Antibody variants against a DUF4279 domain

The surface covered by this antibody Fv was a face of β-strands and flanking loops on a DUF4279 domain-containing protein from Mycobacteriales. Nonpolar side chains lay across the strands, with acidic and basic ones around them. All structures and binding outcomes described here came from computational prediction, and none was measured.

Target sequence: MTAKADLEGWATTIRAMVVVTGSFDPAVFTRAASLVPTRTWRAGDPRSPRLPFGCDGWKIDLGERRAAHLEAEADRLFAALSPSGDAFRAAVGSMGLSAQAAFAVFVDGRQRPSVGLRSDQIARLAELGMGLDVDVV

Starting design: VH: EVQLVESGGNLVQPGGSLRLSCEVSGFNIMIYAMSWVRQAPGQGLEWLSIIDEDDDGNYAESVKDRFTISRPDSKNTLYLQMNSLRAEDTGTYFCARFVEFRGKVKSVWGQGTTVTVSS VL: DIQMTQSPSSLSASVGDRVTITCQASQDINKYLNWYQQKPGKAPKLLIYGASRLMTGVSSKFSGSGSGTHFTLTISSLQPEDIATYYCQQLQDNRISFGGGTKVEIK

In silico complex, binder last:
């Protein structure tokens, strides 16, 4: 018999984010992509005196939610970009940047995640000029 | 396959400097918290430093003015710069990845690299 | 910083014994406690996260319980392969604390 607390307190989750890095002004990228980041940084910016960033960056952190299927989380990421997807792709390309769709799957208990993507989702990543990072933890 | 490999441990004199490296594979180092933990011979585990997924860092009081954690490049490598080394810094240095969601935390560890500080 | 106090610091038990190790936090950490096993010359191995959740591949002879400030790790039937040092650990606000460790030996 499974303890009630174990079932109610724990579930597999997926954290999703869009990460753009390179050598660039993130404010320029924000205007060009017409998307609001959750965070930006500059190479050499002090977070403390001893921890400079190694590159410039721009990200949208969509956060974690209870989910076991990467397929749905990829659609959530695409929806966050969809108002300005063409502008995003153009900015990444013209500024020579690296863009990643990153997913962290936190496995909890016996819930087995599905980490497959549909072929149209793979095509969408290519259209957006994005790589894919999937980590199952 | 997730793997963390530490290197750079050596014999060094008091007051010297040393840079440790942790090469990771199987994940993107930039989206997780990474940490250094040491263990003196015959002693317990001592947390030294962490750098989170937003590159915010934190340090144990015993090392905050002497050690610097960083991951400044796309090579999936974590560094620990150690300056003004002392005999009590002798030990095995582990690199670890921490993943946290709403308080629950998982970790993966390397096998460690040995630092000896003696005259 | 949050202080983690483990007890006992060492213990010796017979094969087949039930072993209990305790960890006390200096302030409330909810259920957010990890237990590690470390064998000589090896890296720590995460056994339990979230006070009671077993890592994949870890034997069900290990169990954890507790919340708030008081936590326990139990080994249901001690075997020679369980000779190790066990550590509790917490992470809050990007700061980590370990307990002092409990060295477990066979009589």

Residues were numbered sequentially along each chain, without an antibody numbering scheme. Each mutant was made from the working design, the best up to that point, and its swaps were dropped unless it improved on that design.

The first mutant combined heavy-chain D56Y with light-chain Y49N. Heavy-chain Asp56, in CDR-H2, had formed salt bridges with target Arg39 and Arg47, while light-chain Tyr49, in the framework, had rested against target Phe106 and hydrogen-bonded to target Asp108. What the pair produced was weaker predicted binding. No reliable pose emerged, and the loss of either the charge or the ring could have been responsible.

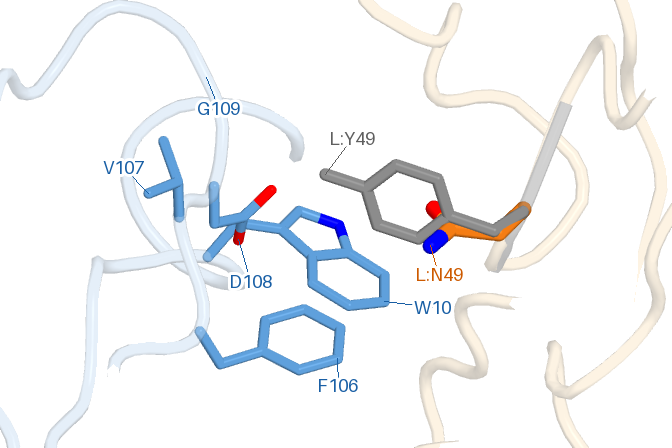
Light-chain Y49N is overlaid on the earlier pose near target Phe106 and Asp108, with the old side chain gray, the new one orange and target residues blue. Here and below, any dashes link polar atoms that lie close in one sampled model; only those that persist from model to model count as bonds in the text.

Heavy-chain K104Q, in CDR-H3, came with light-chain R53K, in CDR-L2. Both original residues had touched target Trp10 and paired with target Asp108, and the lysine had also met target Phe106. With these swaps made, the working design was expected to remain the better binder. The mutant's placement was uncertain, but removing a positive charge beside the aspartate was a plausible cost.

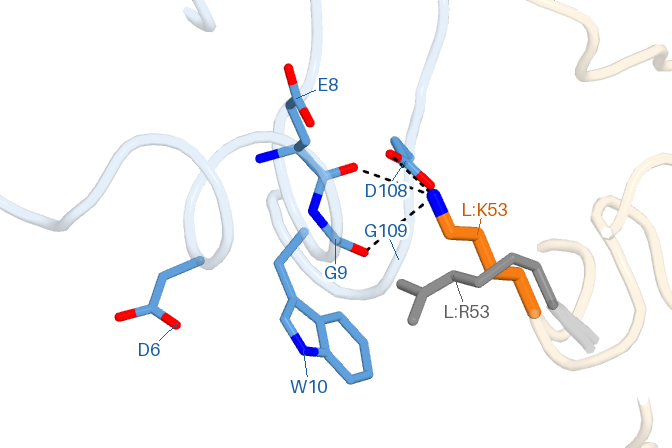
Light-chain R53K is shown near target Trp10 and Asp108.

Heavy-chain D55V and R97V replaced a CDR-H2 aspartate lying against target Phe53 and a CDR-H3 arginine that grazed target Val137. On evaluation, this mutant was predicted to bind more weakly than the working design. It had no dependable pose, so the effects of the two valines could not be separated.

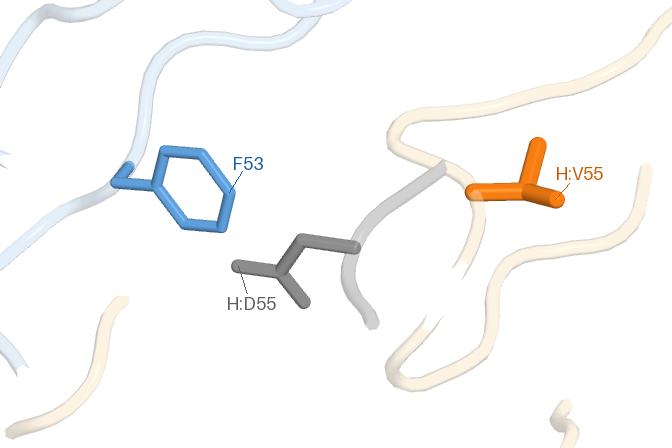
Heavy-chain D55V is overlaid on the earlier pose beside target Phe53.

Heavy-chain N28A and R97E changed a CDR-H1 asparagine hydrogen-bonded to target Asp133, along with the same arginine near target Val137. The mutant was computed to lose affinity. Its contacts could not be assigned. The missing amide or the reversed charge may have mattered, especially as an arginine at the base of CDR-H3 often supports that loop.

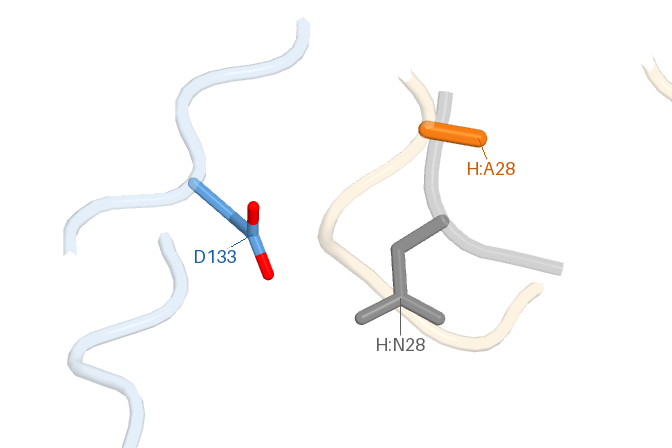
Heavy-chain N28A is overlaid on the earlier pose beside target Asp133.

Light-chain Y49D, made alone, replaced the tyrosine that touched target Phe106 and Asp108. Relative to the working design, it probably bound worse, according to the prediction. Although no pose was trustworthy, the chemistry suggested a reason: aspartate, like the earlier asparagine, lacked the ring and reach of tyrosine, and it also brought negative charge toward target Asp108.

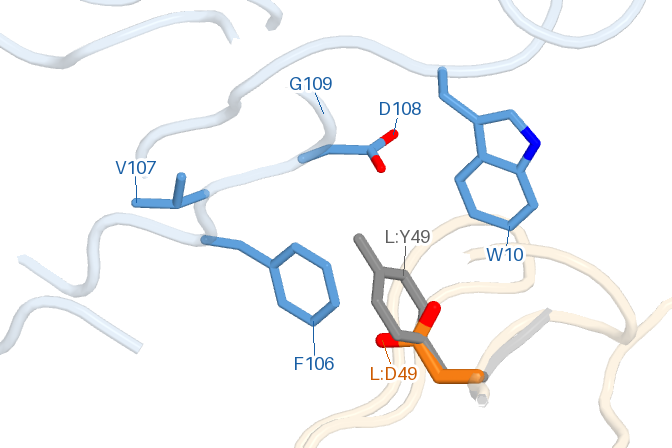
Light-chain Y49D is overlaid on the earlier pose near target Phe106 and Asp108.

Heavy-chain G57A and Y59D both lay in CDR-H2, where the glycine had brushed target Leu51 and the tyrosine had brushed target Arg50 and Leu51. Of the two designs, the better predicted binder was the mutant, which became the working design. Heavy-chain Asp59 formed a salt bridge with target Arg50, which the new alanine touched lightly. Turning a marginal contact into a charge pair was the likelier explanation, though neither swap was tested alone.

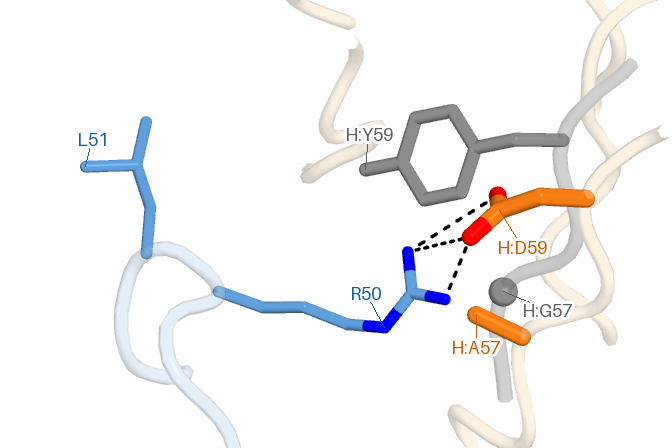
Heavy-chain Y59D and G57A are shown with target Arg50 and Leu51.

Heavy-chain Y32P replaced a CDR-H1 tyrosine that had lain against target Ala104 and Asp135, hydrogen-bonding to the latter. What it produced was weaker modelled binding. Proline held no lasting contact and the pose shifted. Heavy-chain Arg97 gained a salt bridge to target Asp135, but heavy-chain Asp54 lost one to target Lys59. The tyrosine had probably helped seat the antibody on the strands.

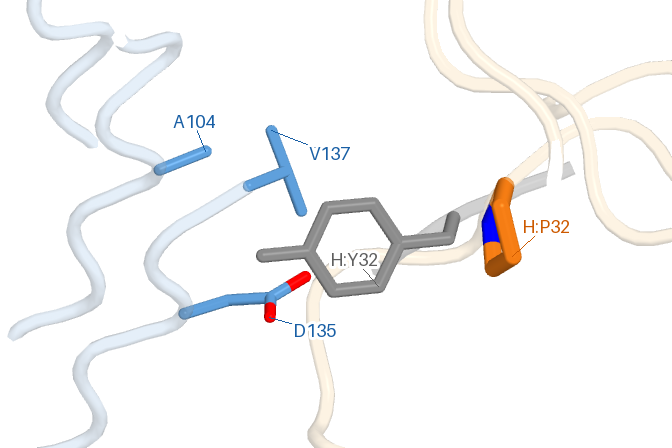
Heavy-chain Y32P is shown with target Ala104, Asp135 and Val137.

Heavy-chain D55N exchanged the aspartate beside target Phe53 for its neutral amide. With this swap made, the working design was predicted to be outperformed, and the mutant took its place. The asparagine only skimmed target Trp41, and a backbone hydrogen bond between heavy-chain Arg102 and target Glu64 disappeared. These contacts did not explain the gain, though easing the crowding of negative charge in CDR-H2 may have helped.

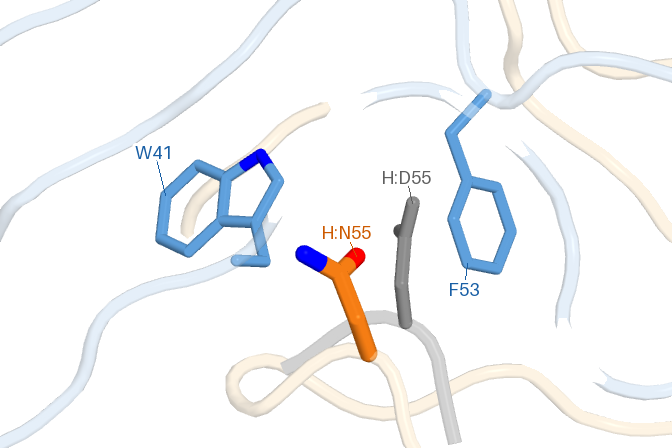
Heavy-chain D55N is shown with target Trp41 and Phe53.

Heavy-chain I31F and D54Y came together. The CDR-H1 isoleucine had sat against target Met17 and Ala102, while the CDR-H2 aspartate had touched target Arg39 and paired with target Lys59. When evaluated, the mutant was predicted to bind less strongly than the working design. Phenylalanine reached additionally to target Val19 and Asp133, and heavy-chain Asn28 lost its hydrogen bond to the latter. The new tyrosine hydrogen-bonded to target Asp61 but gave up the salt bridge, a loss that may have outweighed the added packing.

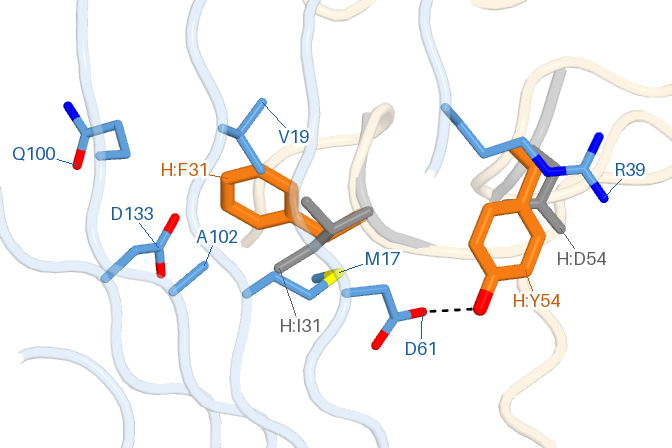
Heavy-chain I31F and D54Y are shown with target Met17, Val19, Arg39, Asp61 and Asp133.

Heavy-chain I31Y changed only the isoleucine that met target Met17 and Ala102. This mutant was computed to gain a great deal of affinity and became the working design. Tyrosine covered target Met17, Val19, Ala102 and Asp133, made a backbone hydrogen bond to target Arg15, and displaced heavy-chain Asn28 as the hydrogen-bond partner of target Asp133. A ring with a polar tip apparently suited this nonpolar patch with its acidic edge. Because phenylalanine had been tried only alongside another swap, the hydroxyl's share remained uncertain.

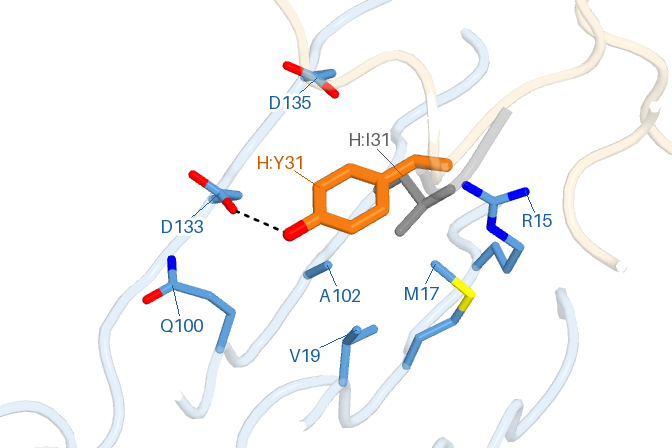
Heavy-chain I31Y is shown with target Arg15, Met17, Val19, Ala102 and Asp133.

Heavy-chain K106H replaced a CDR-H3 lysine that had run along target Phe106 and Val137 and hydrogen-bonded to the backbone of target Val107 and Val137. Relative to the working design, it was expected to bind far worse. Histidine kept no stable contact, the pose moved, and heavy-chain Phe101 and Lys104 lost some packing. A short ring probably could not deliver a hydrogen-bond donor as far as the flexible lysine had.

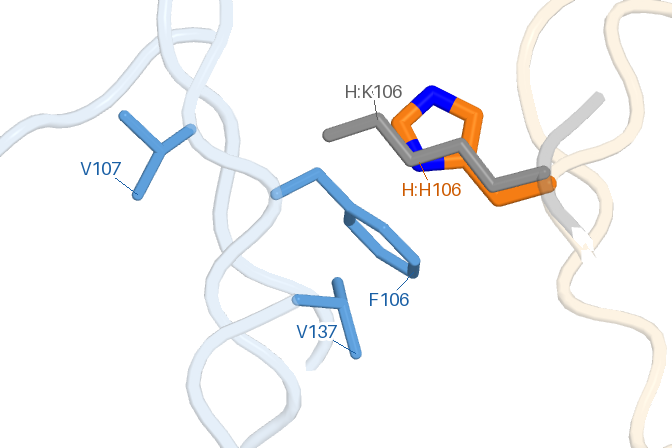
Heavy-chain K106H is shown with target Phe106, Val107 and Val137.

Heavy-chain R102G was paired with light-chain R53K. The heavy-chain arginine, in CDR-H3, had grazed target Thr13, Glu64 and Arg66, while the light-chain one had touched target Trp10 and paired with target Asp108. Between mutant and working design, neither was clearly the better predicted binder, so the swaps were not kept. Glycine made a backbone hydrogen bond to target Glu64, and lysine stayed against target Trp10 without the salt bridge. This tolerance hinted that heavy-chain K104Q had been the costlier swap in the earlier pairing, though the background differed.

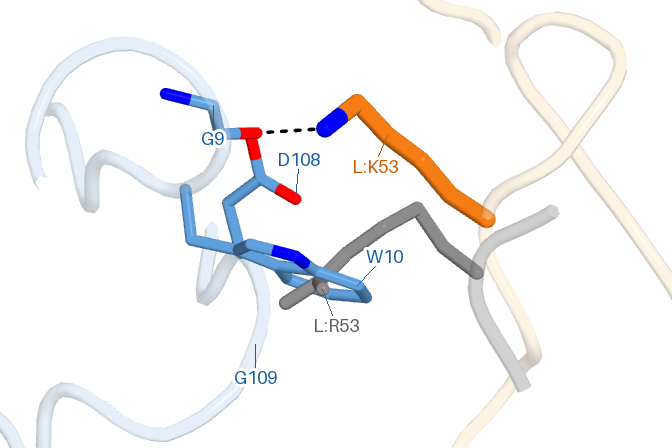
Light-chain R53K is shown with target Gly9, Trp10 and Asp108.

Heavy-chain R102G alone removed the same light contacts with target Thr13, Glu64 and Arg66. What it produced was essentially unaltered predicted binding, and the working design stood. The backbone bond to target Glu64 appeared again, while heavy-chain Asp59 lost its salt bridge to target Arg50. The deleted side chain seemed to contribute little.

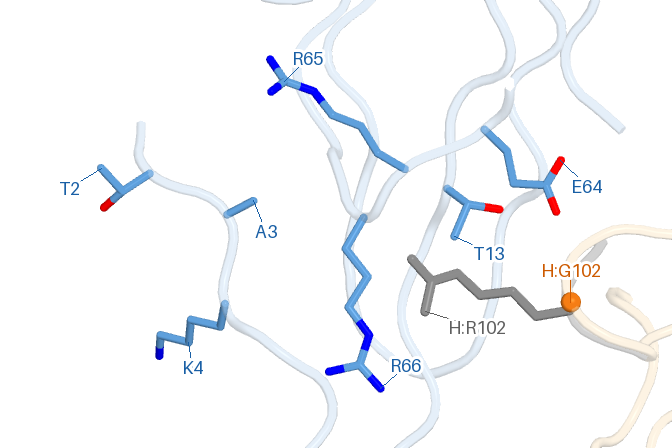
Heavy-chain R102G is shown with target Thr13, Glu64 and Arg66.

Heavy-chain F27G removed a CDR-H1 ring that had scarcely reached target Asp135. With that swap made, the working design was predicted to remain the better binder. Glycine made no persistent contact. So small a change at the interface did not account for the result, and the ring may instead have braced its own loop.

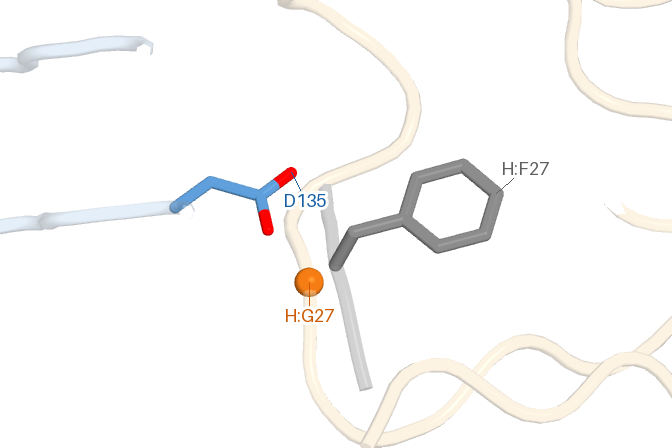
Heavy-chain F27G is shown near target Asp135.

Heavy-chain E53W and K106L altered two loops. The CDR-H2 glutamate had formed a salt bridge with target Arg15 and a backbone hydrogen bond with target Lys59, while the lysine had engaged target Phe106, Val107 and Val137. On evaluation, the mutant was predicted to bind far more weakly than the working design. No credible pose was found. Both swaps put nonpolar bulk where charged groups had made polar bonds, so either could have contributed.

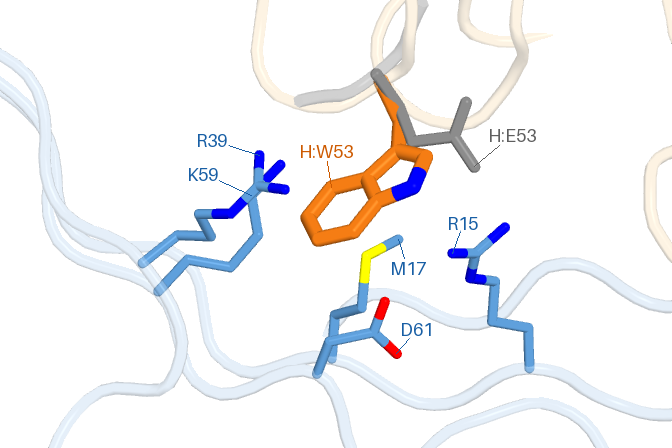
Heavy-chain E53W is shown with target Arg15, Met17 and Lys59.

Heavy-chain Y32N replaced the tyrosine that had contacted target Ala104 and Asp135. The mutant was computed to suffer a large loss of affinity. Asparagine hardly reached target Asp135, and neighbouring heavy-chain Tyr31 lost its contacts with target Arg15 and Met17. Heavy-chain Arg97 again paired with target Asp135 without making up the difference. Together with the proline result, this suggested that the tyrosine both gripped the target and positioned the surrounding residues.

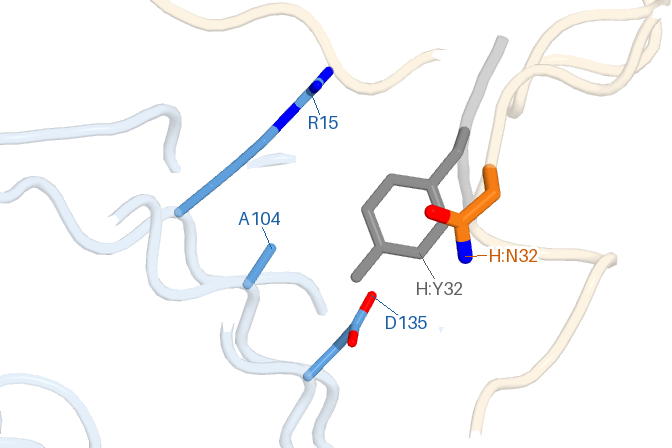
Heavy-chain Y32N is shown with target Arg15, Ala104 and Asp135.

The best design overall carried heavy-chain I31Y, D55N, G57A and Y59D. It was predicted to bind far better than the start, and its interface was modelled with confidence.

Final design: VH: EVQLVESGGNLVQPGGSLRLSCEVSGFNIMYYAMSWVRQAPGQGLEWLSIIDEDNDANDAESVKDRFTISRPDSKNTLYLQMNSLRAEDTGTYFCARFVEFRGKVKSVWGQGTTVTVSS VL: DIQMTQSPSSLSASVGDRVTITCQASQDINKYLNWYQQKPGKAPKLLIYGASRLMTGVSSKFSGSGSGTHFTLTISSLQPEDIATYYCQQLQDNRISFGGGTKVEIK

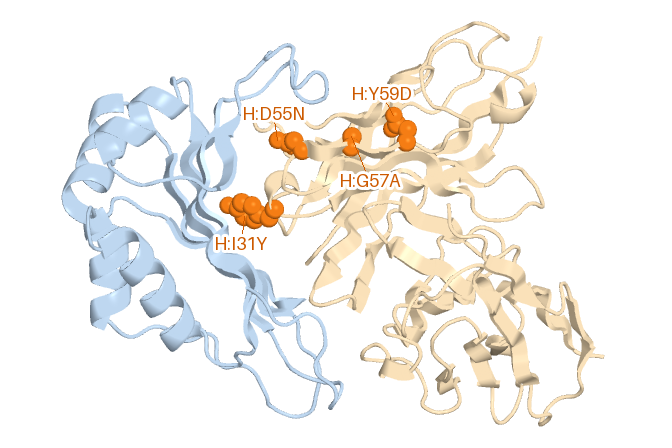
The final complex is shown with the target pale blue, the binder pale orange and the side chains that differ from the start as orange spheres.

The predictions favored tyrosines at heavy-chain positions 31 and 32, each covering nonpolar strand residues while hydrogen-bonding to a target aspartate. Around target Phe106, they favored a long lysine at heavy-chain 106 to reach the target backbone, tyrosine at light-chain 49, and probably a positive charge at heavy-chain 104 facing target Asp108. In CDR-H2 they preferred neutral asparagine at heavy-chain 55 and, on the evidence of paired swaps only, alanine at 57 and acids at 53, 54, 56 and 59 opposite target Arg15, Lys59, Arg39 and Arg50. Heavy-chain 102 tolerated glycine, with or without lysine at light-chain 53. The changes to avoid were shrinking the interface tyrosines, replacing heavy-chain Lys106, removing the ring of heavy-chain Phe27 and, less certainly, trading salt-bridging acids for aromatics or disturbing heavy-chain Arg97.